# Minibinder substitutions at a strand and helix of a Shewanella acetyltransferase

The binder covers a surface formed by the target's N-terminal strand and a neighbouring helix. The strand offers backbone hydrogen bonds, while the helix presents aromatic and charged side chains. The target is a GNAT family N-acetyltransferase from Shewanella, and the binder is a 63-residue miniprotein. All structures and binding outcomes here are computed predictions, with no experimental measurement behind them.

Target sequence: MYSIEIKAITTLTPELAIQLIELSKQIPELDRPLTPDTLTTRLSGKTCLILLAYVEGELAGFKLGYEQEKGIFYSWLGGVATDFRRLGLAQSLLEYQEKWASLQGYNHIQVKTMNRFPAMLNLLIRNQYLITELNADPQSLINHKLHLSKSIVAA

Starting binder: MEETKKYTIYAYTKGGRLIMVIRIDLFNGDVEFAKKQARRFLRRYKRPDKFYILEDGNLVAEV

Computed backbone of the complex, before any changes:
């Protein structure tokens, strides 16, 4: 029997920050250290959403976002630990974020990724995100940064 | 301001064995969203025969 839990939290606490930092070490695509200061700077004092996915009681994935400006929700950071991949967690966290942002009245979700992360890019493209900008890296194609957006206005 | 509904999904095999429990908290309640999430997780693991969806402890759907 497998247990899966998805939790949505709208306030950063010190305990939550510690959990996110420890999980981030299990996600090789996060190539810069996540720190309490970074989390606080991005998430405190704004409307934000902190999504957590647990498998068998162990924190397995997360997705973080915050209001960039009126009507625009920015999907800042997320990932699934290597040992918990292929369970559909990334897709479920993305769908939850979109549903939540739509209910909050946002018109768009914006997100950034790089060519070197093809699984994230595939996830975004198959979920109808559109590439809005490319920032080319003069030294390497895999380090090109892509900006994507999705309209989430409810019909 | 917000109303959070707690969903619990129980998934069973044809033989009646419980194979998965999924818990999702969702603002403003949406049983169809909960069903979609249940099908996603269950499709990737063991393909269940049936599942039951509870909202705040009350049975609201069978699939």
């Amino acid at each position: 029997m497998y247990s899966i839990e998805i939790k949505a939290i709208t306030t950063l606490t010190p305990e939550l920050a510690i959990q996110l930092i420890e999980l981030s070490k299990q996600i090789p695509e996060l190539d810069r250290p996540l720190t309490p200061d970074t989390l606080t700077t991005r998430l405190s004092g704004k409307t934000c959403l902190i999504l957590l996915a647990y498998v068998e009681g162990e924190l397995a994935g997360f997705k973080l976002g915050y209001e960039q400006e009126k009507g625009i929700f920015y999907s800042w950071l997320g990932g699934v630990a290597t040992d918990f991949r292929r369970l559909g967690l990334a897709q479920s966290l993305l769908e939850y974020q979109e549903k939540w942002a739509s209910l909050q009245g946002y018109n768009h979700i914006q997100v950034k990724t790089m060519n070197r992360f093809p699984a994230m890019l595939n996830l975004l493209i198959r979920n109808q995100y559109l590439i809005t900008e490319l920032n080319a890296d003069p030294q390497s194609l895999i380090n090109h940064k892509l900006h994507l957006s999705k309209s989430i206005v409810a019909a | 301001m917000e109303e959070t509904k707690k969903y619990t999904i129980y998934a069973y095999t044809k033989g009646g064995r419980l194979i998965m429990v999924i818990r999702i908290d969702l603002f403003n309640g949406d049983v169809e969203f909960a069903k979609k999430q249940a099908r996603r997780f269950l499709r990737r693991y063991k393909r269940p025969d049936k599942f039951y969806i509870l909202e705040d402890g009350n049975l609201v759907a069978e699939v």

Strand 2 of the binder pairs with the target backbone at Tyr2, Ile4 and Ile6. Helix 1 of the binder lies against the target helix around Ser92, Glu95 and Tyr96. Each mutant is compared with the parent sequence, meaning the best design up to that point.

## Helix 1 against the target helix

The first mutant changes phenylalanine 33 to isoleucine in helix 1, and predicted binding is reduced. The parent's ring packs against target Glu95, Tyr96 and Lys99, whereas the mutant cannot be placed reliably on the target. A shorter, β-branched side chain probably cannot cover the same patch.

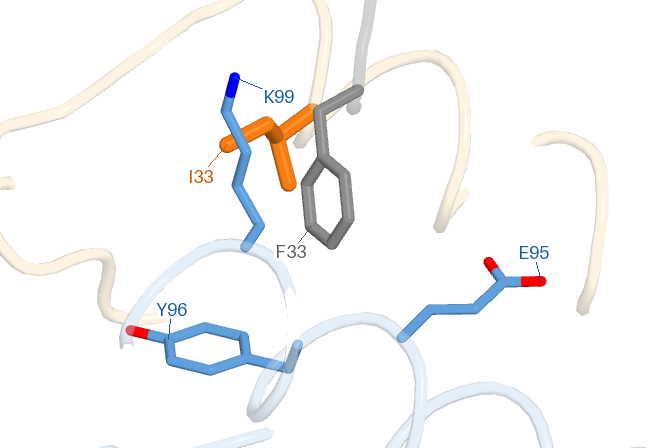
Phenylalanine 33 to isoleucine beside target Glu95, Tyr96 and Lys99, with the old side chain gray, the new one orange and target residues blue. Dashes in these pictures mark polar contacts in a single prediction; the discussion ignores those that don't recur across predictions.

Changing phenylalanine 33 to leucine is also expected to hurt, and again no dependable complex emerges. Leucine suits a helix better than isoleucine does, so the shared result suggests that the size and flat face of the ring matter. The parent keeps Phe33.

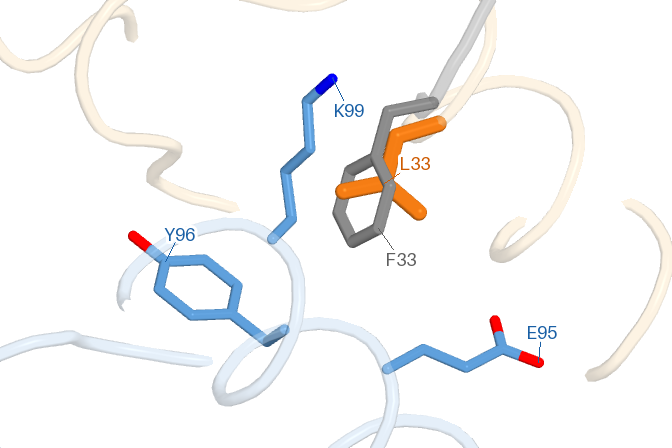
Phenylalanine 33 to leucine, with target Glu95, Tyr96 and Lys99.

Aspartate 25 to isoleucine in strand 2, together with glutamine 37 to histidine in helix 1, reduces predicted binding. In the parent, the Asp25 backbone hydrogen-bonds to target Ile6 and Tyr96, and Gln37 to target Ser92 and Glu95. The mutant's placement is uncertain. A rigid histidine ring may not reach both partners as the flexible amide does, although either substitution could be responsible.

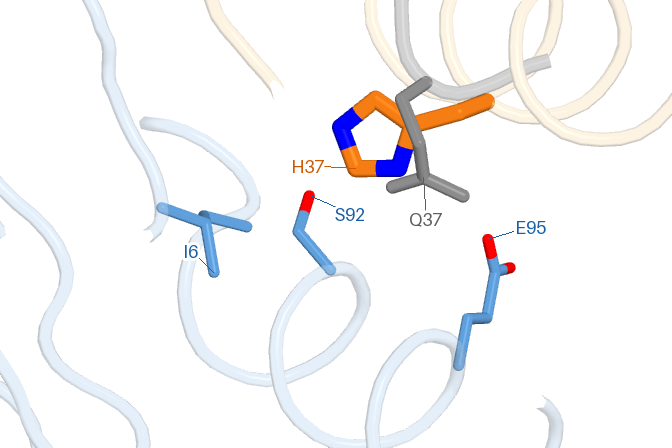
Glutamine 37 to histidine, with target Ile6, Ser92 and Glu95.

The next mutant combines lysine 36 to methionine and glutamine 37 to aspartate in helix 1 with tyrosine 45 to asparagine in the following loop. Predicted binding is reduced, and no convincing binding mode is found. Methionine cannot form the salt bridge of Lys36 with target Glu95, and aspartate would bring a negative charge near that same glutamate. Asparagine also removes the ring that rests on target Tyr2. Any of these could contribute.

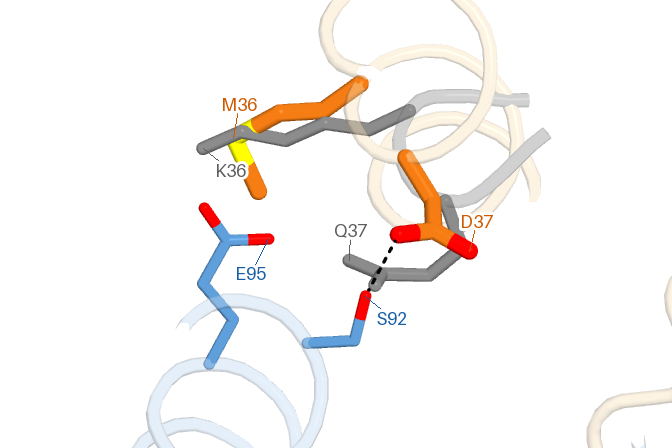
Glutamine 37 to aspartate and lysine 36 to methionine, with target Ser92 and Glu95.

## The seam between the target's strand and helix

Arginine 23 to aspartate and aspartate 25 to phenylalanine in strand 2, with phenylalanine 41 to leucine in helix 1, are together expected to hurt. The parent's Arg23 and Asp25 both pair with the target backbone, and Phe41 packs among target Ile4, Ile6, Leu89 and Ser92. The mutant's position is unresolved. Arg23 also lies against target Glu5, so charge repulsion from an aspartate there is one plausible cause.

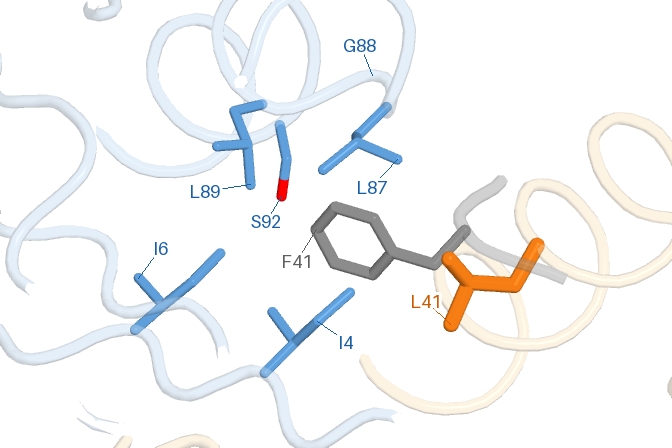
Phenylalanine 41 to leucine, laid onto the parent's pose, with target Ile4, Ile6, Leu89 and Ser92.

With phenylalanine 27 to tyrosine in strand 2 and arginine 40 to phenylalanine in helix 1, predicted binding is essentially unchanged. The ring at 27 trades target Trp100 for Gln104. Phe40 keeps the contact with target Gln91 and adds Gly88, but gives up the salt bridge to Glu95, while binder Met20 loses target Ile4. Gains and losses may cancel, and the parent stays as it is.

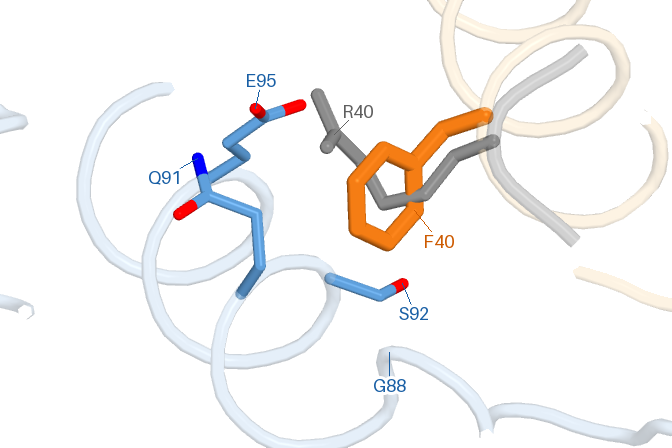
Arginine 40 to phenylalanine, with target Gly88, Gln91, Ser92 and Glu95.

Pairing phenylalanine 41 to leucine with tyrosine 45 to phenylalanine improves predicted binding. Leu41 still touches target Ile4 and Ser92 but no longer Ile6 or Leu89, and Phe45 stays on target Tyr2. The salt bridge from binder Lys36 to target Glu95 drops out. These contacts do not explain the gain, but both positions evidently accept a smaller nonpolar residue, which suggests that the earlier mutant containing Leu41 suffered from its strand substitutions. This mutant becomes the parent sequence.

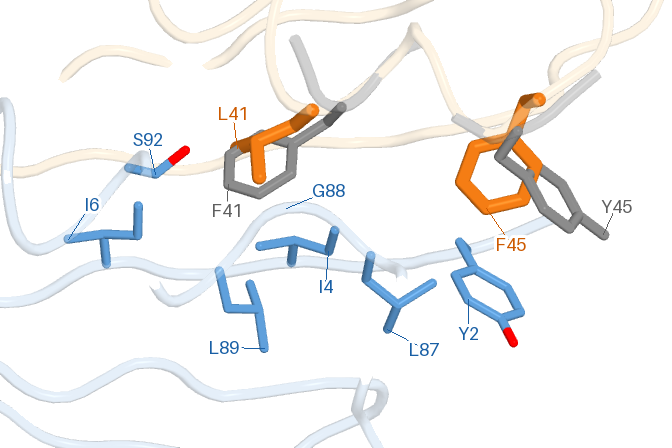
Phenylalanine 41 to leucine and tyrosine 45 to phenylalanine, with target Tyr2, Ile4, Ile6, Leu89 and Ser92.

## Strand 2 and its adjoining loop

Valine 21 to histidine in strand 2, combined with phenylalanine 45 to valine, is expected to hurt. His21 preserves the backbone hydrogen bonds to target Tyr2 and Ile4, but Val45 has no lasting contact with the target. Losing the ring against Tyr2 is a likely cause, though histidine's weaker preference for strands may add to it.

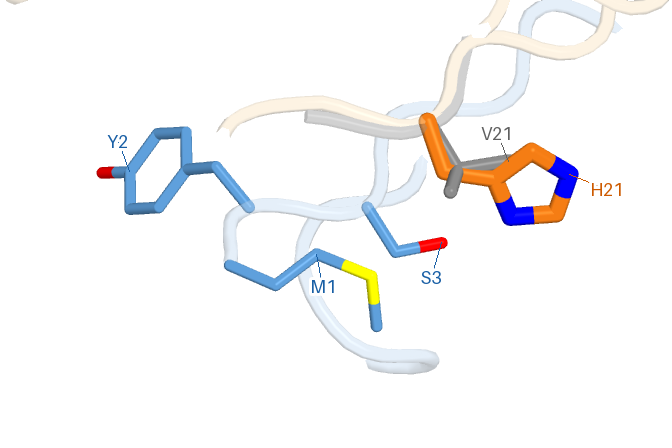
Valine 21 to histidine, with target Met1, Tyr2 and Ser3.

When valine 21 to phenylalanine accompanies arginine 23 to phenylalanine, predicted binding is reduced. In the parent, these two residues pair with the target backbone from Tyr2 to Ile6, while the mutant settles into no reliable arrangement. Two bulky rings may crowd this face of the sheet, and neither supplies a positive charge beside target Glu5.

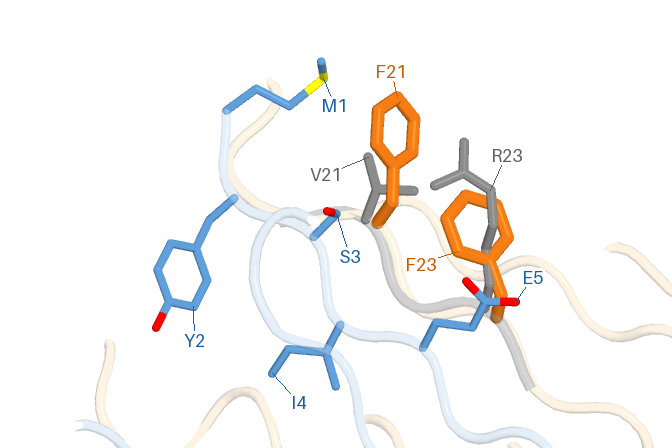
Valine 21 to phenylalanine and arginine 23 to phenylalanine, with target Met1 through Glu5.

Methionine 20 to valine and isoleucine 24 to leucine, both in strand 2, greatly improve predicted binding. Val20 keeps target Tyr2 but releases Ile4, and Leu24 packs on target Ile6 and Tyr96 as isoleucine did. The new contacts arise nearby: binder Val21 reaches target Met1, and binder Asp25 packs on target Lys7 and hydrogen-bonds to the Ala8 backbone. The pair may let the strand seat better along its length, with valine's preference for strands perhaps helping. Both substitutions are carried forward.

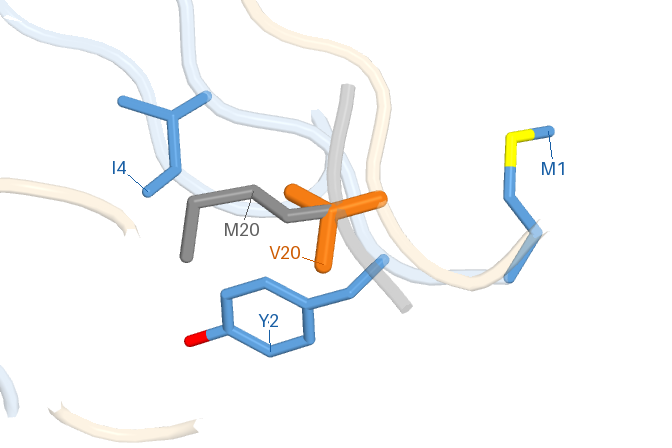
Methionine 20 to valine, with target Met1, Tyr2 and Ile4.

Changing leucine 26 to lysine, further along strand 2, sharply reduces predicted binding. Leu26 rests on target Tyr96, and with lysine the complex is no longer well defined. This single substitution suggests that the site needs a nonpolar residue, perhaps because a charge is costly to bury against the ring.

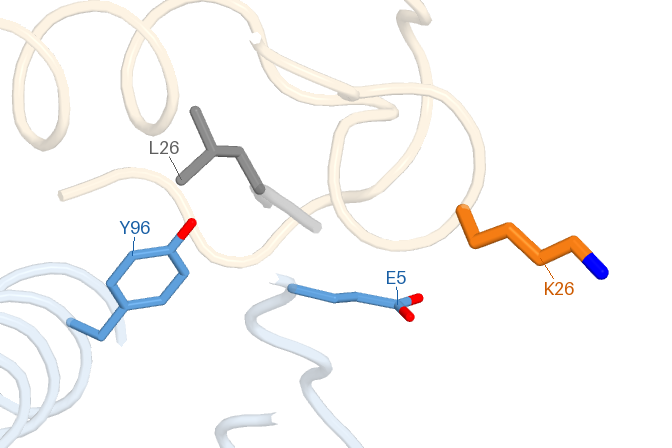
Leucine 26 to lysine, laid onto the parent's pose, with target Glu5 and Tyr96.

A mutant with leucine 26 to isoleucine, asparagine 28 to glycine in the adjoining loop and arginine 43 to lysine in helix 1 is expected to help. Ile26 maintains the nonpolar contact with target Tyr96, and Gly28 gives up asparagine's contact with target Leu103. Position 43 makes no steady target contact before or after, while binder Arg40 gains a hydrogen bond to target Ser92. Isoleucine may suit the strand and glycine the turn, but their effects are not separated. All three enter the parent sequence.

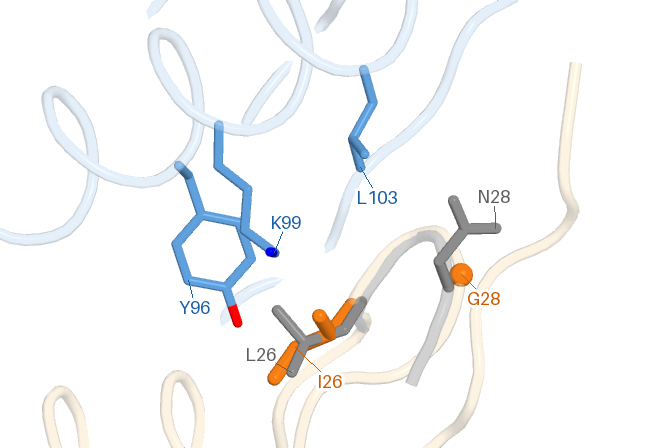
Leucine 26 to isoleucine and asparagine 28 to glycine, with target Tyr96, Lys99 and Leu103.

## The helix face and the interface periphery

In this new background, phenylalanine 33 to leucine greatly reduces predicted binding. Leu33 touches only target Lys99, losing Glu95 and Tyr96. Binder Gln37 gains a hydrogen bond to the target Ser92 backbone, while binder Arg40 loses target Gly88 and exchanges its hydrogen bond to Ser92 for packing. As before, an aliphatic side chain appears unable to span the patch that the ring covers.

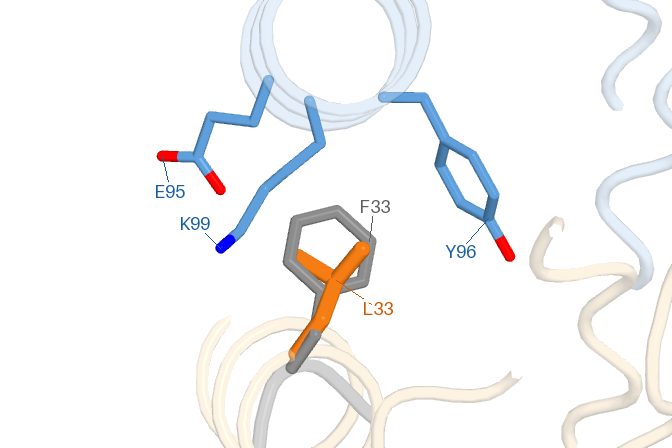
Phenylalanine 33 to leucine in the updated parent, with target Glu95, Tyr96 and Lys99.

Arginine 23 to lysine, aspartate 25 to isoleucine and glutamine 37 to tyrosine are jointly expected to hurt considerably. The mutant yields no trustworthy complex. The parent's Gln37 fits against target Ser92 and Tyr96 and hydrogen-bonds to Ser92 and Glu95, a space that tyrosine may overfill. Lysine keeps the charge near target Glu5, but isoleucine removes the carboxylate near target Lys7, so the strand may share the blame.

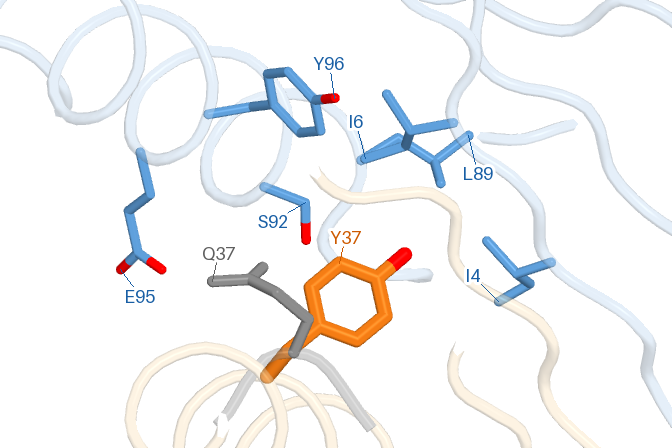
Glutamine 37 to tyrosine, with target Ile4, Ile6, Ser92, Glu95 and Tyr96.

Proline 48 to valine, in the loop after helix 1, improves predicted binding. Neither residue contacts the target steadily, yet binder Ile22 now packs on target Ile4, and binder Phe45 on target Leu87. The effect is presumably indirect, with the loss of proline's backbone constraint letting the loop settle. The parent sequence takes this substitution.

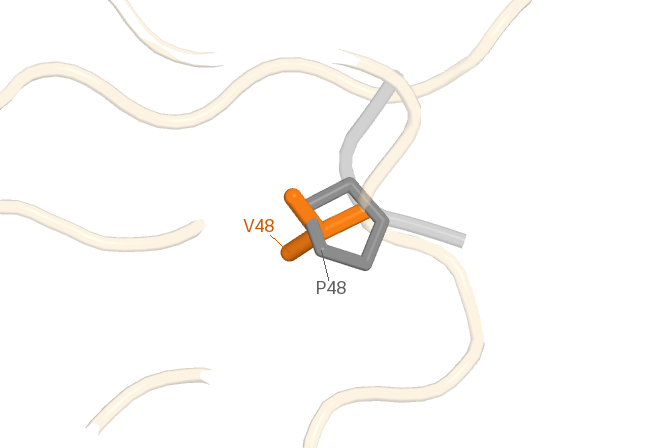
Proline 48 to valine, with no target residue close enough to be drawn.

Methionine 1 to leucine at the binder's N-terminus, isoleucine 19 to tryptophan in strand 2 and arginine 40 to asparagine together reduce predicted binding markedly. The mutant cannot be positioned with confidence. In the parent, binder Met1 only grazes target Gln104, Ile19 pairs with the target Tyr2 backbone, and Arg40 engages target Gly88, Gln91, Ser92 and Glu95. Tryptophan may crowd the end of the strand. Asparagine lacks both arginine's charge and the broad surface of the phenylalanine tolerated earlier.

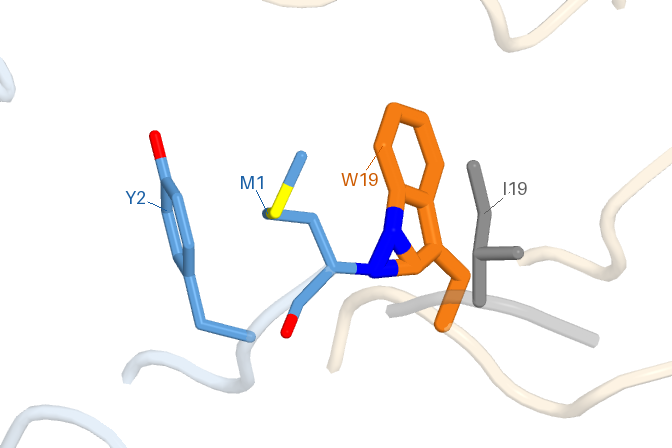
Isoleucine 19 to tryptophan, with target Met1 and Tyr2.

## The resulting complex

The best design is the mutant that introduces Val48, which also carries Val20, Leu24, Ile26, Gly28, Leu41, Lys43 and Phe45. Its predicted binding is greatly improved over the start, and its interface is modelled with confidence.

Final binder: MEETKKYTIYAYTKGGRLIVVIRLDIFGGDVEFAKKQARRLLKRFKRVDKFYILEDGNLVAEV

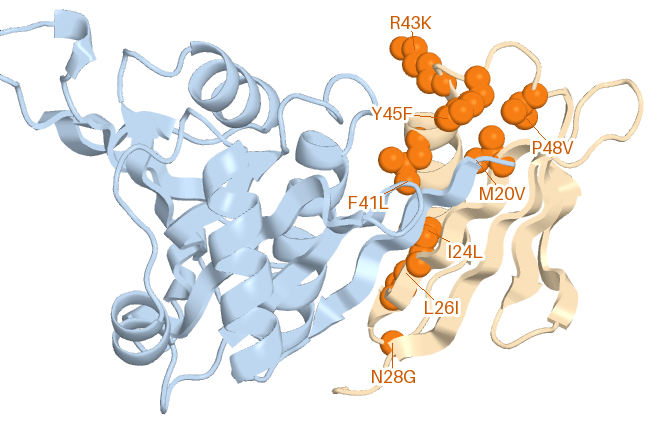
The whole final complex, with the target pale blue, the binder pale orange and side chains that differ from the start as orange spheres.

## What the target wants from a binder

The predictions favor a strand whose backbone at binder positions 19, 21, 23 and 25 pairs with target Tyr2, Ile4 and Ile6. They favor moderately sized aliphatic residues at 20, 22, 24 and 26, covering target Tyr2, Ile4, Ile6 and Tyr96, and a ring at 27 beside target Trp100.

Against the target helix, the clearest preference is for phenylalanine at binder position 33. The best design surrounds it with polar contacts: Asp30 to target Lys99, Gln37 to target Ser92 and Glu95, and Lys36 and Arg40 to Glu95. Position 40 appears to accept a ring as well. Leucine serves at 41, and phenylalanine at 45 covers target Tyr2 and Leu87. Away from the target, valine is preferred to proline at 48.

The substitutions most clearly to avoid are leucine or isoleucine at 33 and lysine at 26. The predictions also disfavor replacing Arg23, Asp25 or Gln37, putting bulky rings at 19 or 21, and removing the ring at 45, although this evidence comes only from mutants with several substitutions.